Interviewer: The target is the Ltp-like HTH domain of a putative surface-exposed lipoprotein from Kocuria. Its site mixes methionines and tyrosines with glutamines and charged residues. How does a binder cover the greasy parts without stranding the polar ones?

Designer: We can weigh that through mutants of an 84-residue minibinder, each made from the running best and compared with it. All structures and binding effects here are computed, with no experimental test.

Interviewer: The target sequence is: MVANGANSNHDSNSGGNSQSSSSDGSGKSDDTPADYKAALKKGQSYAQTMNMSKQGIYNQLTSSVEQFTPEAAQYAIDHIDANWNENALKKAKDYQSQQNMSPEAVRTQLTSEIEGFTPEEADYAIQHLNG

The starting binder is: MEARRQALGLALYAAMQSVKLLYFSRLDDGDFTEADVEEGLRAMKRVYRRYRRLLREIDPEYDPSKVYRSSKNQFRNYVRRLRQ

Predicted starting complex, target first:
């Protein structure tokens, strides 16, 4: 079933017991609610594989598809380890190459409510898109 | 015409995002099979084919396959990470 999942690193997709979080000891590192940890794991994956912004990830986590609470989603975006400027640049390259958009149109798309990047992240992306 | 093509191209991009995020959410829930992965790939292909037909009629110079290929690559990379 999960060819490498059970043996792969510490993901929760290990089939059954993805619980590195089973804390039977003295409760050392497991005070964080389970839904917060789940939101963080999903948000981290979205940042890495979909090049999404913080706001975009928050919106996905709280969407009708995922239904995390605002608190869990906020915890996730506060703890994700990602280079948000680089994510904006990768999205900018998508829009430029896949939609033939000018840099100014790309800046507008990146800061739109659809993508949710900050003006600073969009500025970084446009600066590095042009060289 | 360019505005109409741009709107449909962006709609295709957004639809691919939605399909990927839906299946990522489901695949993360536990034991997935190759059939689950193929279902996601088929869903993306179906969306792509619908938009491709419309886009060809409006602007044959525009190549929507770039959106589709990029989305497939992201989906396969995500599945690979789940298997690691």
């Amino acid at each position: 079933m999960v060819a490498n999942g059970a043996n792969s690193n510490h993901d929760s997709n290990s089939g059954g017991n993805s619980q590195s979080s089973s804390s039977d000891g003295s409760g050392k590192s497991d005070d964080t609610p389970a839904d917060y940890k789940a939101a963080l794991k999903k948000g981290q994956s979205y940042a890495q594989t979909m090049n999404m912004s913080k706001q975009g990830i928050y919106n996905q986590l709280t969407s009708s598809v995922e239904q995390f609470t605002p608190e869990a989603a906020q915890y996730a975006i506060d703890h994700i380890d990602a280079n948000w400027n680089e994510n904006a640049l990768k999205k900018a390259k998508d829009y430029q190459s896949q939609q033939n958009m000018s840099p100014e149109a790309v800046r507008t798309q990146l800061t739109s409510e659809i993508e949710g990047f900050t003006p600073e992240e969009a500025d970084y992306a446009i600066q590095h898109l042009n060289g | 015409m360019e505005a109409r093509r741009q709107a449909l191209g962006l709609a295709l991009y957004a639809a691919m995002q939605s399909v990927k995020l839906l299946y990522f959410s489901r695949l993360d829930d536990g034991d997935f099979t190759e059939a689950d992965v193929e279902e996601g790939l088929r869903a993306m292909k179906r969306v792509y084919r619908r938009y491709r037909r419309l886009l060809r009629e409006i602007d044959p110079e525009y190549d929507p396959s770039k959106v589709y290929r990029s989305s497939k690559n992201q989906f396969r990379n995500y599945v690979r990470r789940l298997r690691q």

What does R5N+L21M+L22I do to the strength of the complex?

Designer: It is predicted to weaken it greatly. In the starting binder, helix 1 supplies R5, which hydrogen-bonds to the backbone of target Q99, and L21, which nestles against target Y46, M50, M52 and Q60. L22 only grazes target V65. The mutant has no reliable placement, so the culprit is unclear.

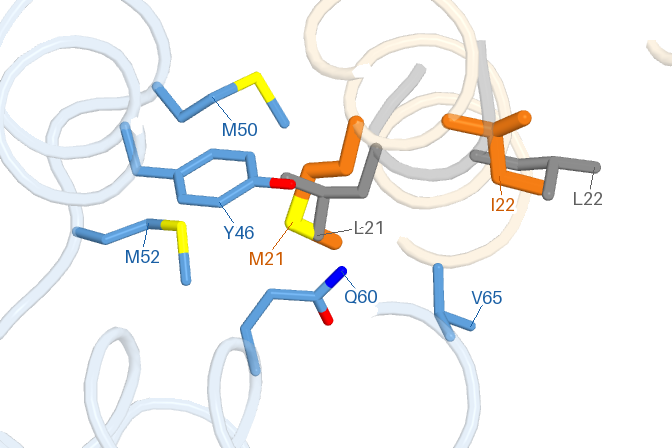
Binder mutations L21M+L22I near target Y46, M50, M52, Q60 and V65, with old side chains gray, new ones orange and target residues blue. These views use one predicted model apiece and draw its polar contacts as dashes; the discussion ignores those that don't recur across predictions.

Interviewer: How does F24W+L82M+R83N change affinity for the target?

Designer: It probably lowers it, going by the models. Binder F24 rests on target Y46 and M50, and tryptophan adds T49, while positions 82 and 83 stay uninvolved. Binder Y13 stops leaning on target D94. A bigger ring may nudge the helix, though the other mutations could contribute.

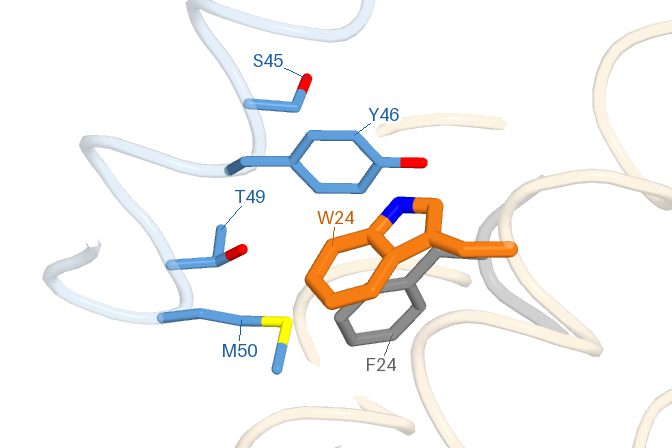
Binder F24W beside target Y46, T49 and M50.

Interviewer: Explain what R5Q+L10S+Q84D does to binding.

Designer: It severely impairs predicted binding. Glutamine drops R5's backbone bond to target Q99, and serine hardly reaches the target where L10 covered Y95 and Q99. Position 84 remains free. Binder G9 and Y13 also lose hydrogen bonds, suggesting that this end of helix 1 loosens.

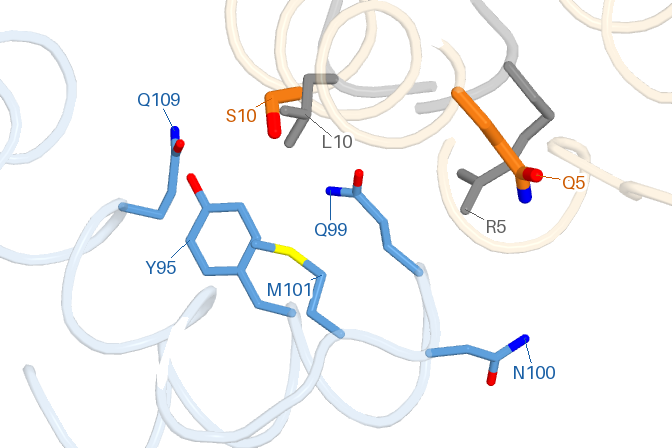
Binder R5Q+L10S near target Y95, Q99 and Q109.

Interviewer: Evaluate D28N+E57R+K72R against the running best.

Designer: It is expected to underperform. Binder residue 28 lies against target K42 either way, and the other positions make no lasting contact. Removing a negative charge beside a lysine might cost something, but the contacts don't explain the decline.

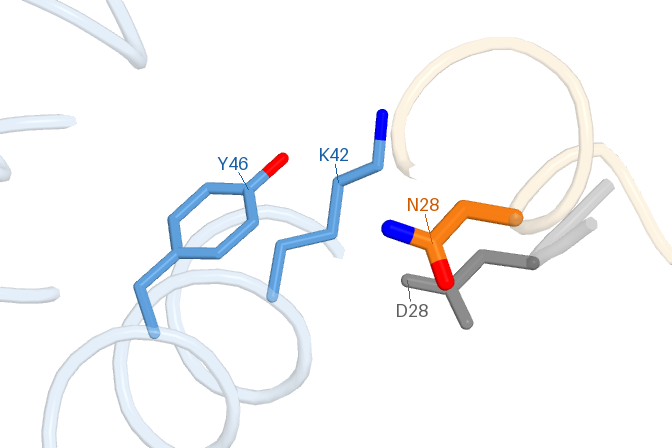
Binder D28N beside target K42 and Y46.

Interviewer: Does L10P make a better or a worse binder?

Designer: A much worse one, by prediction. The leucine lay against target Y95 and Q99, and with proline no convincing complex emerges. Proline lacks the backbone NH a helix needs, so it plausibly distorts helix 1 besides removing that contact.

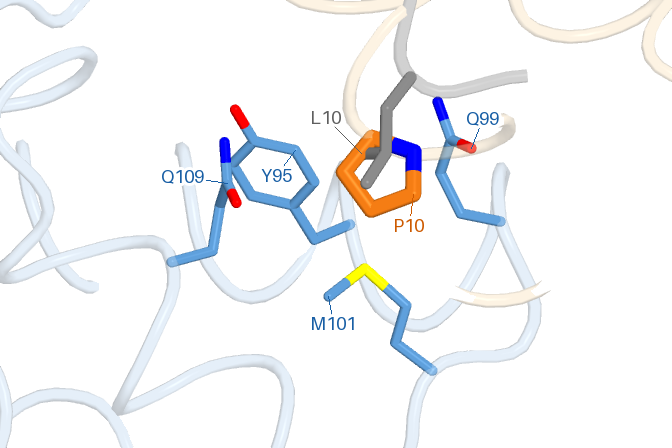
Binder L10P near target Y95 and Q99.

Interviewer: Is the L82Y variant a weaker or stronger partner?

Designer: Apparently neither, in the models. Binder L82, on helix 3, had no stable contact. Tyrosine reaches target K41 and S45, and binder F24 gains a hydrogen bond to target K42 involving the backbone. These additions seem to buy little, and the starting design remains the running best.

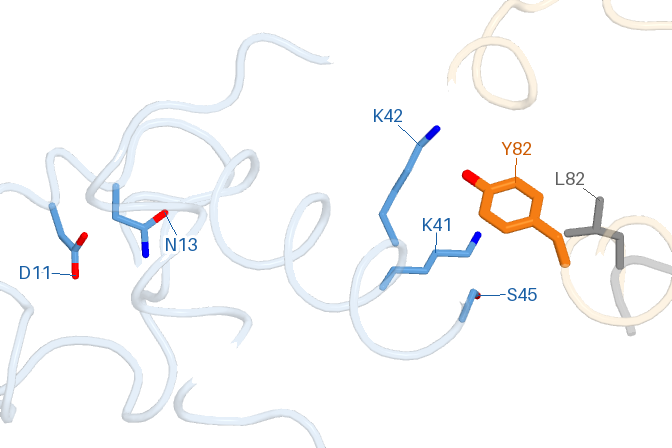
Binder L82Y near target K41, K42 and S45.

Interviewer: What does G9Y+V67N+Q84N do to the complex?

Designer: It weakens it sharply, the prediction says. Binder residue 9 trades a backbone hydrogen bond to target Q99 for side-chain contact, and R5 loses its bond there too. Residue 67 goes from touching target Q98 to hydrogen-bonding with it, while 84 stays free. A ring in place of glycine may crowd the helix away.

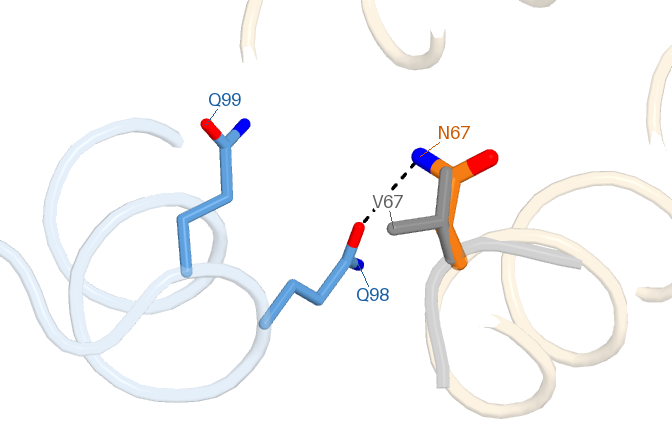
Binder V67N beside target Q98 and Q99.

Interviewer: How does M16L+Y62F+V67I change affinity?

Designer: It probably raises predicted affinity, and this becomes the running best. Without its hydroxyl, binder loop residue 62 gives up hydrogen bonds to target Q98 and Q99 but still rests on Q99. Residue 67 moves from target Q98 to Q99, and 16 makes no steady contact. Binder L10 leaves Q99 for target Q109. Nonpolar cover may suit Q99, but no mutation can be credited alone.

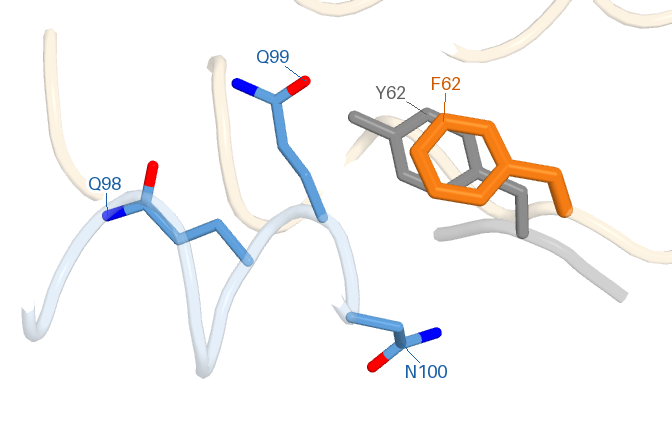
Binder Y62F beside target Q98 and Q99.

Interviewer: Explain the effect of Y13N+L21I+F24I on binding.

Designer: Predicted binding is essentially unchanged, so we don't keep it. Binder Y13 lay along target K91, D94 and Y95, bonding to D94, whereas asparagine just hydrogen-bonds to Y95. Isoleucine preserves all of L21's partners, and at 24 keeps target M50 but loses Y46. A new bond from binder S25 to target E66 may offset the losses.

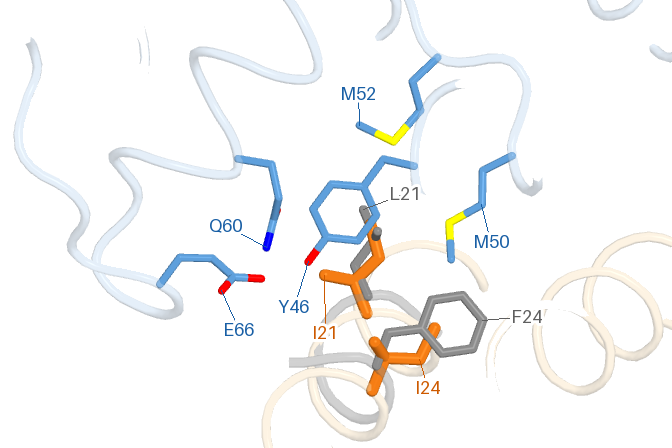
Binder L21I+F24I against target Y46, M50, M52 and Q60.

Interviewer: How does Y13R compare with the running best?

Designer: It is predicted to outperform it, and takes its place. Arginine leaves target K91 and D94, lies along Y95, Q99, M101 and Q109, and hydrogen-bonds to Q99 and Q109. That looks like a good match: a long stem for the greasy residues and a donor-rich tip for the amides. The binder shifts, bringing its A14 and Q17 onto target I114 and releasing R5's bond to target Q99.

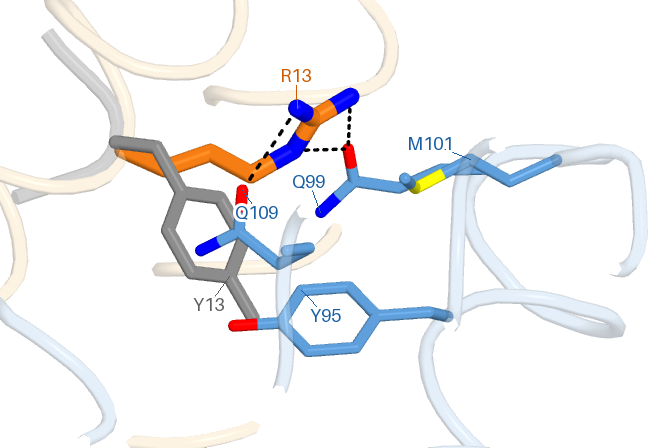
Binder Y13R among target Y95, Q99, M101 and Q109, with the old binder laid onto the new pose.

Interviewer: Would F24H+Q74H+L82V give a better or a worse binder?

Designer: A far worse one is predicted. Binder F24 now covers target Y46, T49 and M50, while Q74 and L82 merely brush target D94 and S45. The mutant finds no dependable pose. A polar ring on that greasy patch is my suspect, but it isn't tested alone.

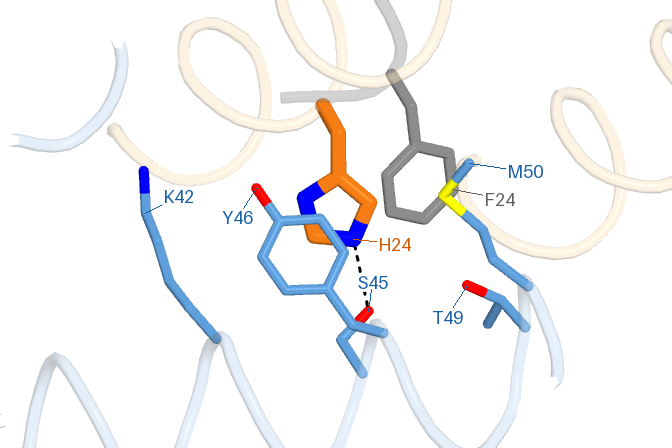
Binder F24H near target Y46, T49 and M50.

Interviewer: Is R13T+Q74Y+Y78H a weaker or stronger partner?

Designer: Weaker, it appears from the models. Threonine keeps target Y95 and a bond to Q99 but loses M101 and Q109. Binder Y74 gains target M50 and bonds to N51 and D94, while H78 swaps M50 for Y46 and bonds to T49. The pose shifts, and the new bonds seemingly fail to replace arginine's reach.

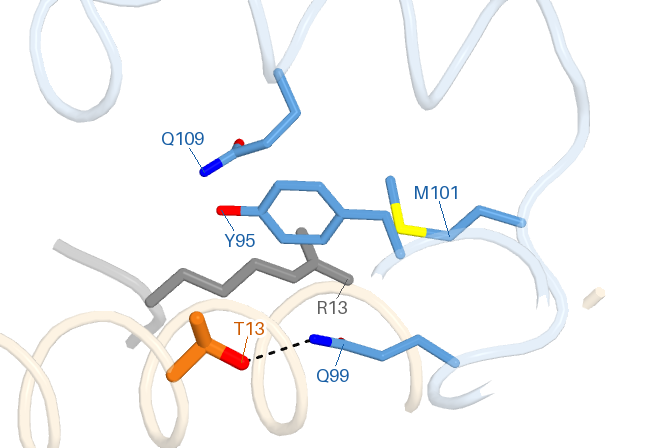
Binder R13T near target Y95, Q99, M101 and Q109.

Interviewer: What does F24M do to the strength of the complex?

Designer: It weakens the modelled complex greatly. Methionine keeps target Y46 and M50 but loses T49, although binder S70 gains a bond to target Q98. A flexible chain may cover this patch less well than a flat ring, yet the contact change is small for such a drop.

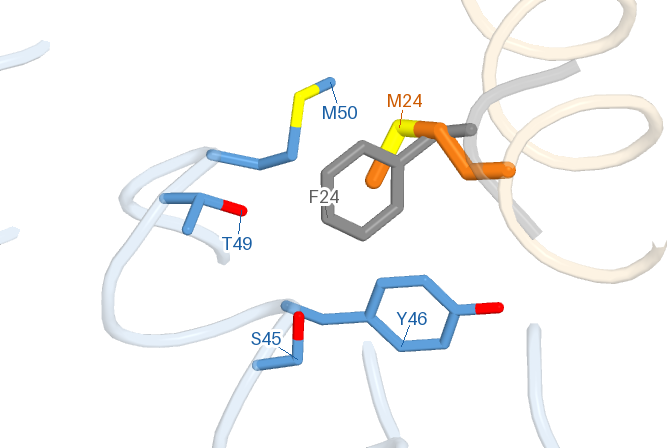
Binder F24M beside target Y46, T49 and M50.

Interviewer: How does D28N+N73K+R81M change affinity?

Designer: Expected affinity falls steeply. Each mutation removes a hydrogen bond: binder D28's to target S45, N73's to Q98, and R81's to the T49 backbone. N28 touches target K42, K73 has no steady partner, and M81 lies on S45, Q48 and T49. The binder shifts, and its R13 loses M101 and the bond to Q99. Those polar links may help hold it in register.

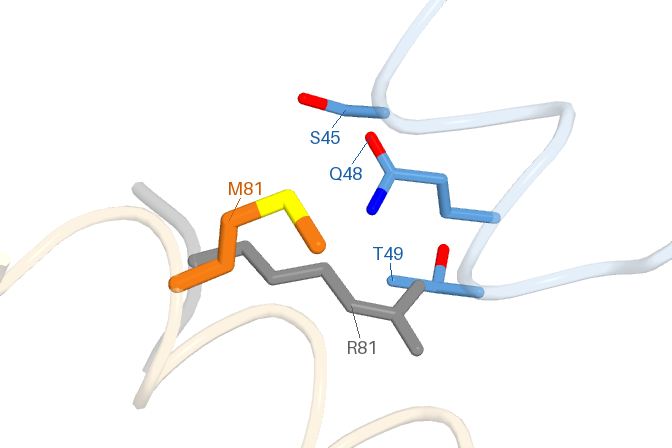
Binder R81M near target S45, Q48 and T49, with the old binder laid onto the new pose.

Interviewer: Explain what F24M+D28M+E57R does to binding.

Designer: It enhances predicted binding, and all three carry into the new running best. Binder M24 touches only target M50, but M28 exchanges aspartate's bond to S45 for a spread across K42, S45 and Y46. Binder R57, on helix 2, has no steady contact, and R81 gains a bond to target N51. Since F24M alone does badly, M28 may be covering the Y46 surface that residue 24 vacates.

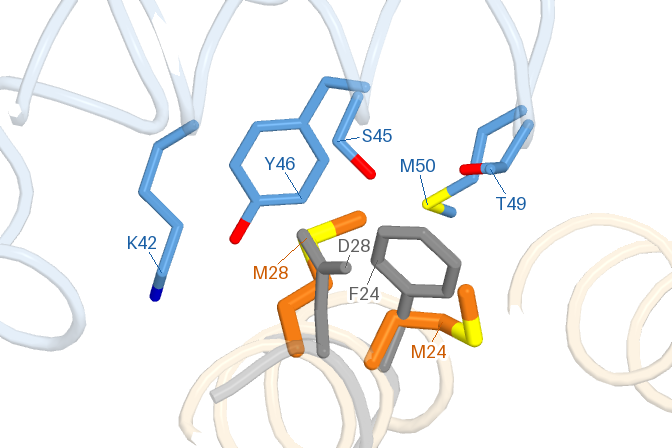
Binder F24M+D28M against target K42, S45, Y46 and M50.

Interviewer: Evaluate L21N+M24N+K66H against the running best.

Designer: It is predicted to fall far short. Binder N21 keeps target M52 and Q60, bonding to Q60, but abandons Y46 and M50. N24 still touches M50, while H66 loses lysine's contact with target Q99. The binder sits differently, perhaps because amides make poor partners for the greasy patch.

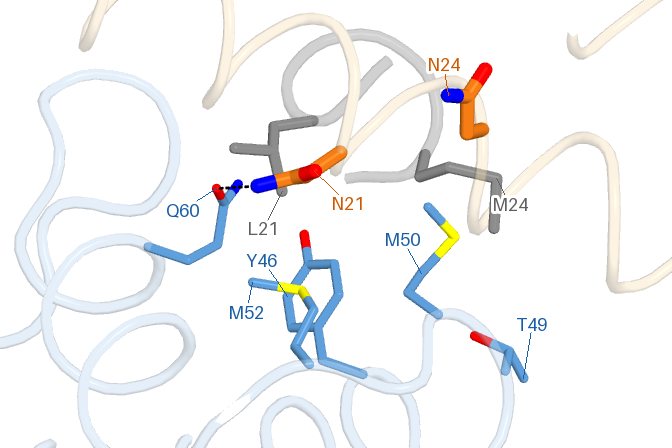
Binder L21N+M24N near target Y46, M50, M52 and Q60.

Interviewer: Does M28D make this a better or a worse binder?

Designer: Much worse, as modelled. Aspartate forms a salt bridge with target K42 but uncovers S45 and Y46, and binder S25 and D29 lose links to K42. This reversal isolates M28: with M24 and R57 present, its broad coverage appears worth more than the charge pair.

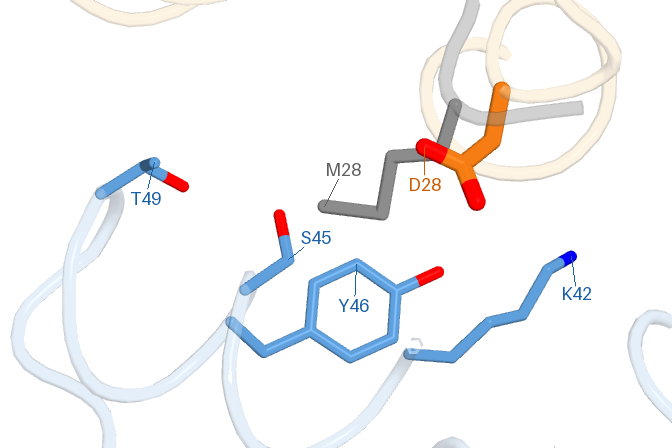
Binder M28D beside target K42, S45 and Y46.

Interviewer: Which design is best overall?

Designer: The one carrying Y13R+M16L+F24M+D28M+E57R+Y62F+V67I. It is predicted to bind far better than the start, with a confidently modelled interface.

Its sequence is: MEARRQALGLALRAALQSVKLLYMSRLMDGDFTEADVEEGLRAMKRVYRRYRRLLRRIDPEFDPSKIYRSSKNQFRNYVRRLRQ

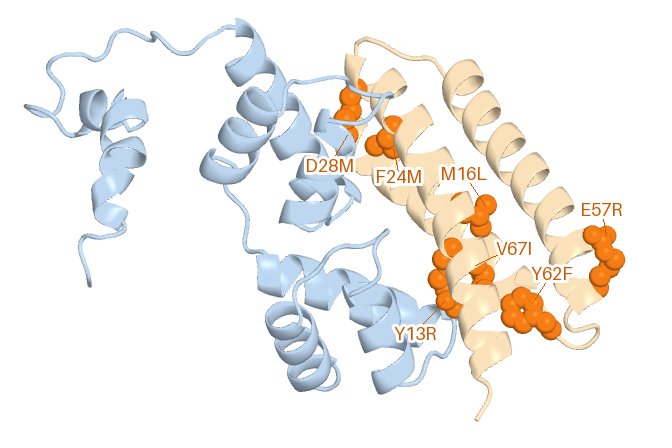
The whole final complex, with the target pale blue, the binder pale orange and side chains that differ from the start as orange spheres.

Interviewer: So what does this target want from a binder?

Designer: The predictions favor a helix spanning two patches. At target Y95, Q99, M101 and Q109, they favor arginine at binder position 13, with leucine retained at 10. Around target Y46, M50 and M52, they favor nonpolar side chains: leucine, or perhaps isoleucine, at 21, and either phenylalanine at 24 or methionine there backed by methionine at 28. Choose 24 and 28 together.

Around these, the favored design has binder D29 paired with target K42, I67 against Q99, and N73 and R81 hydrogen-bonded to Q98 and the T49 backbone, though none is tested singly.

The predictions argue against proline in helix 1 and, less directly, against bulk at 9 or polar residues at 21 and 24. Nor is a new hydrogen bond or salt bridge automatically a gain, especially if it leaves greasy target surface bare.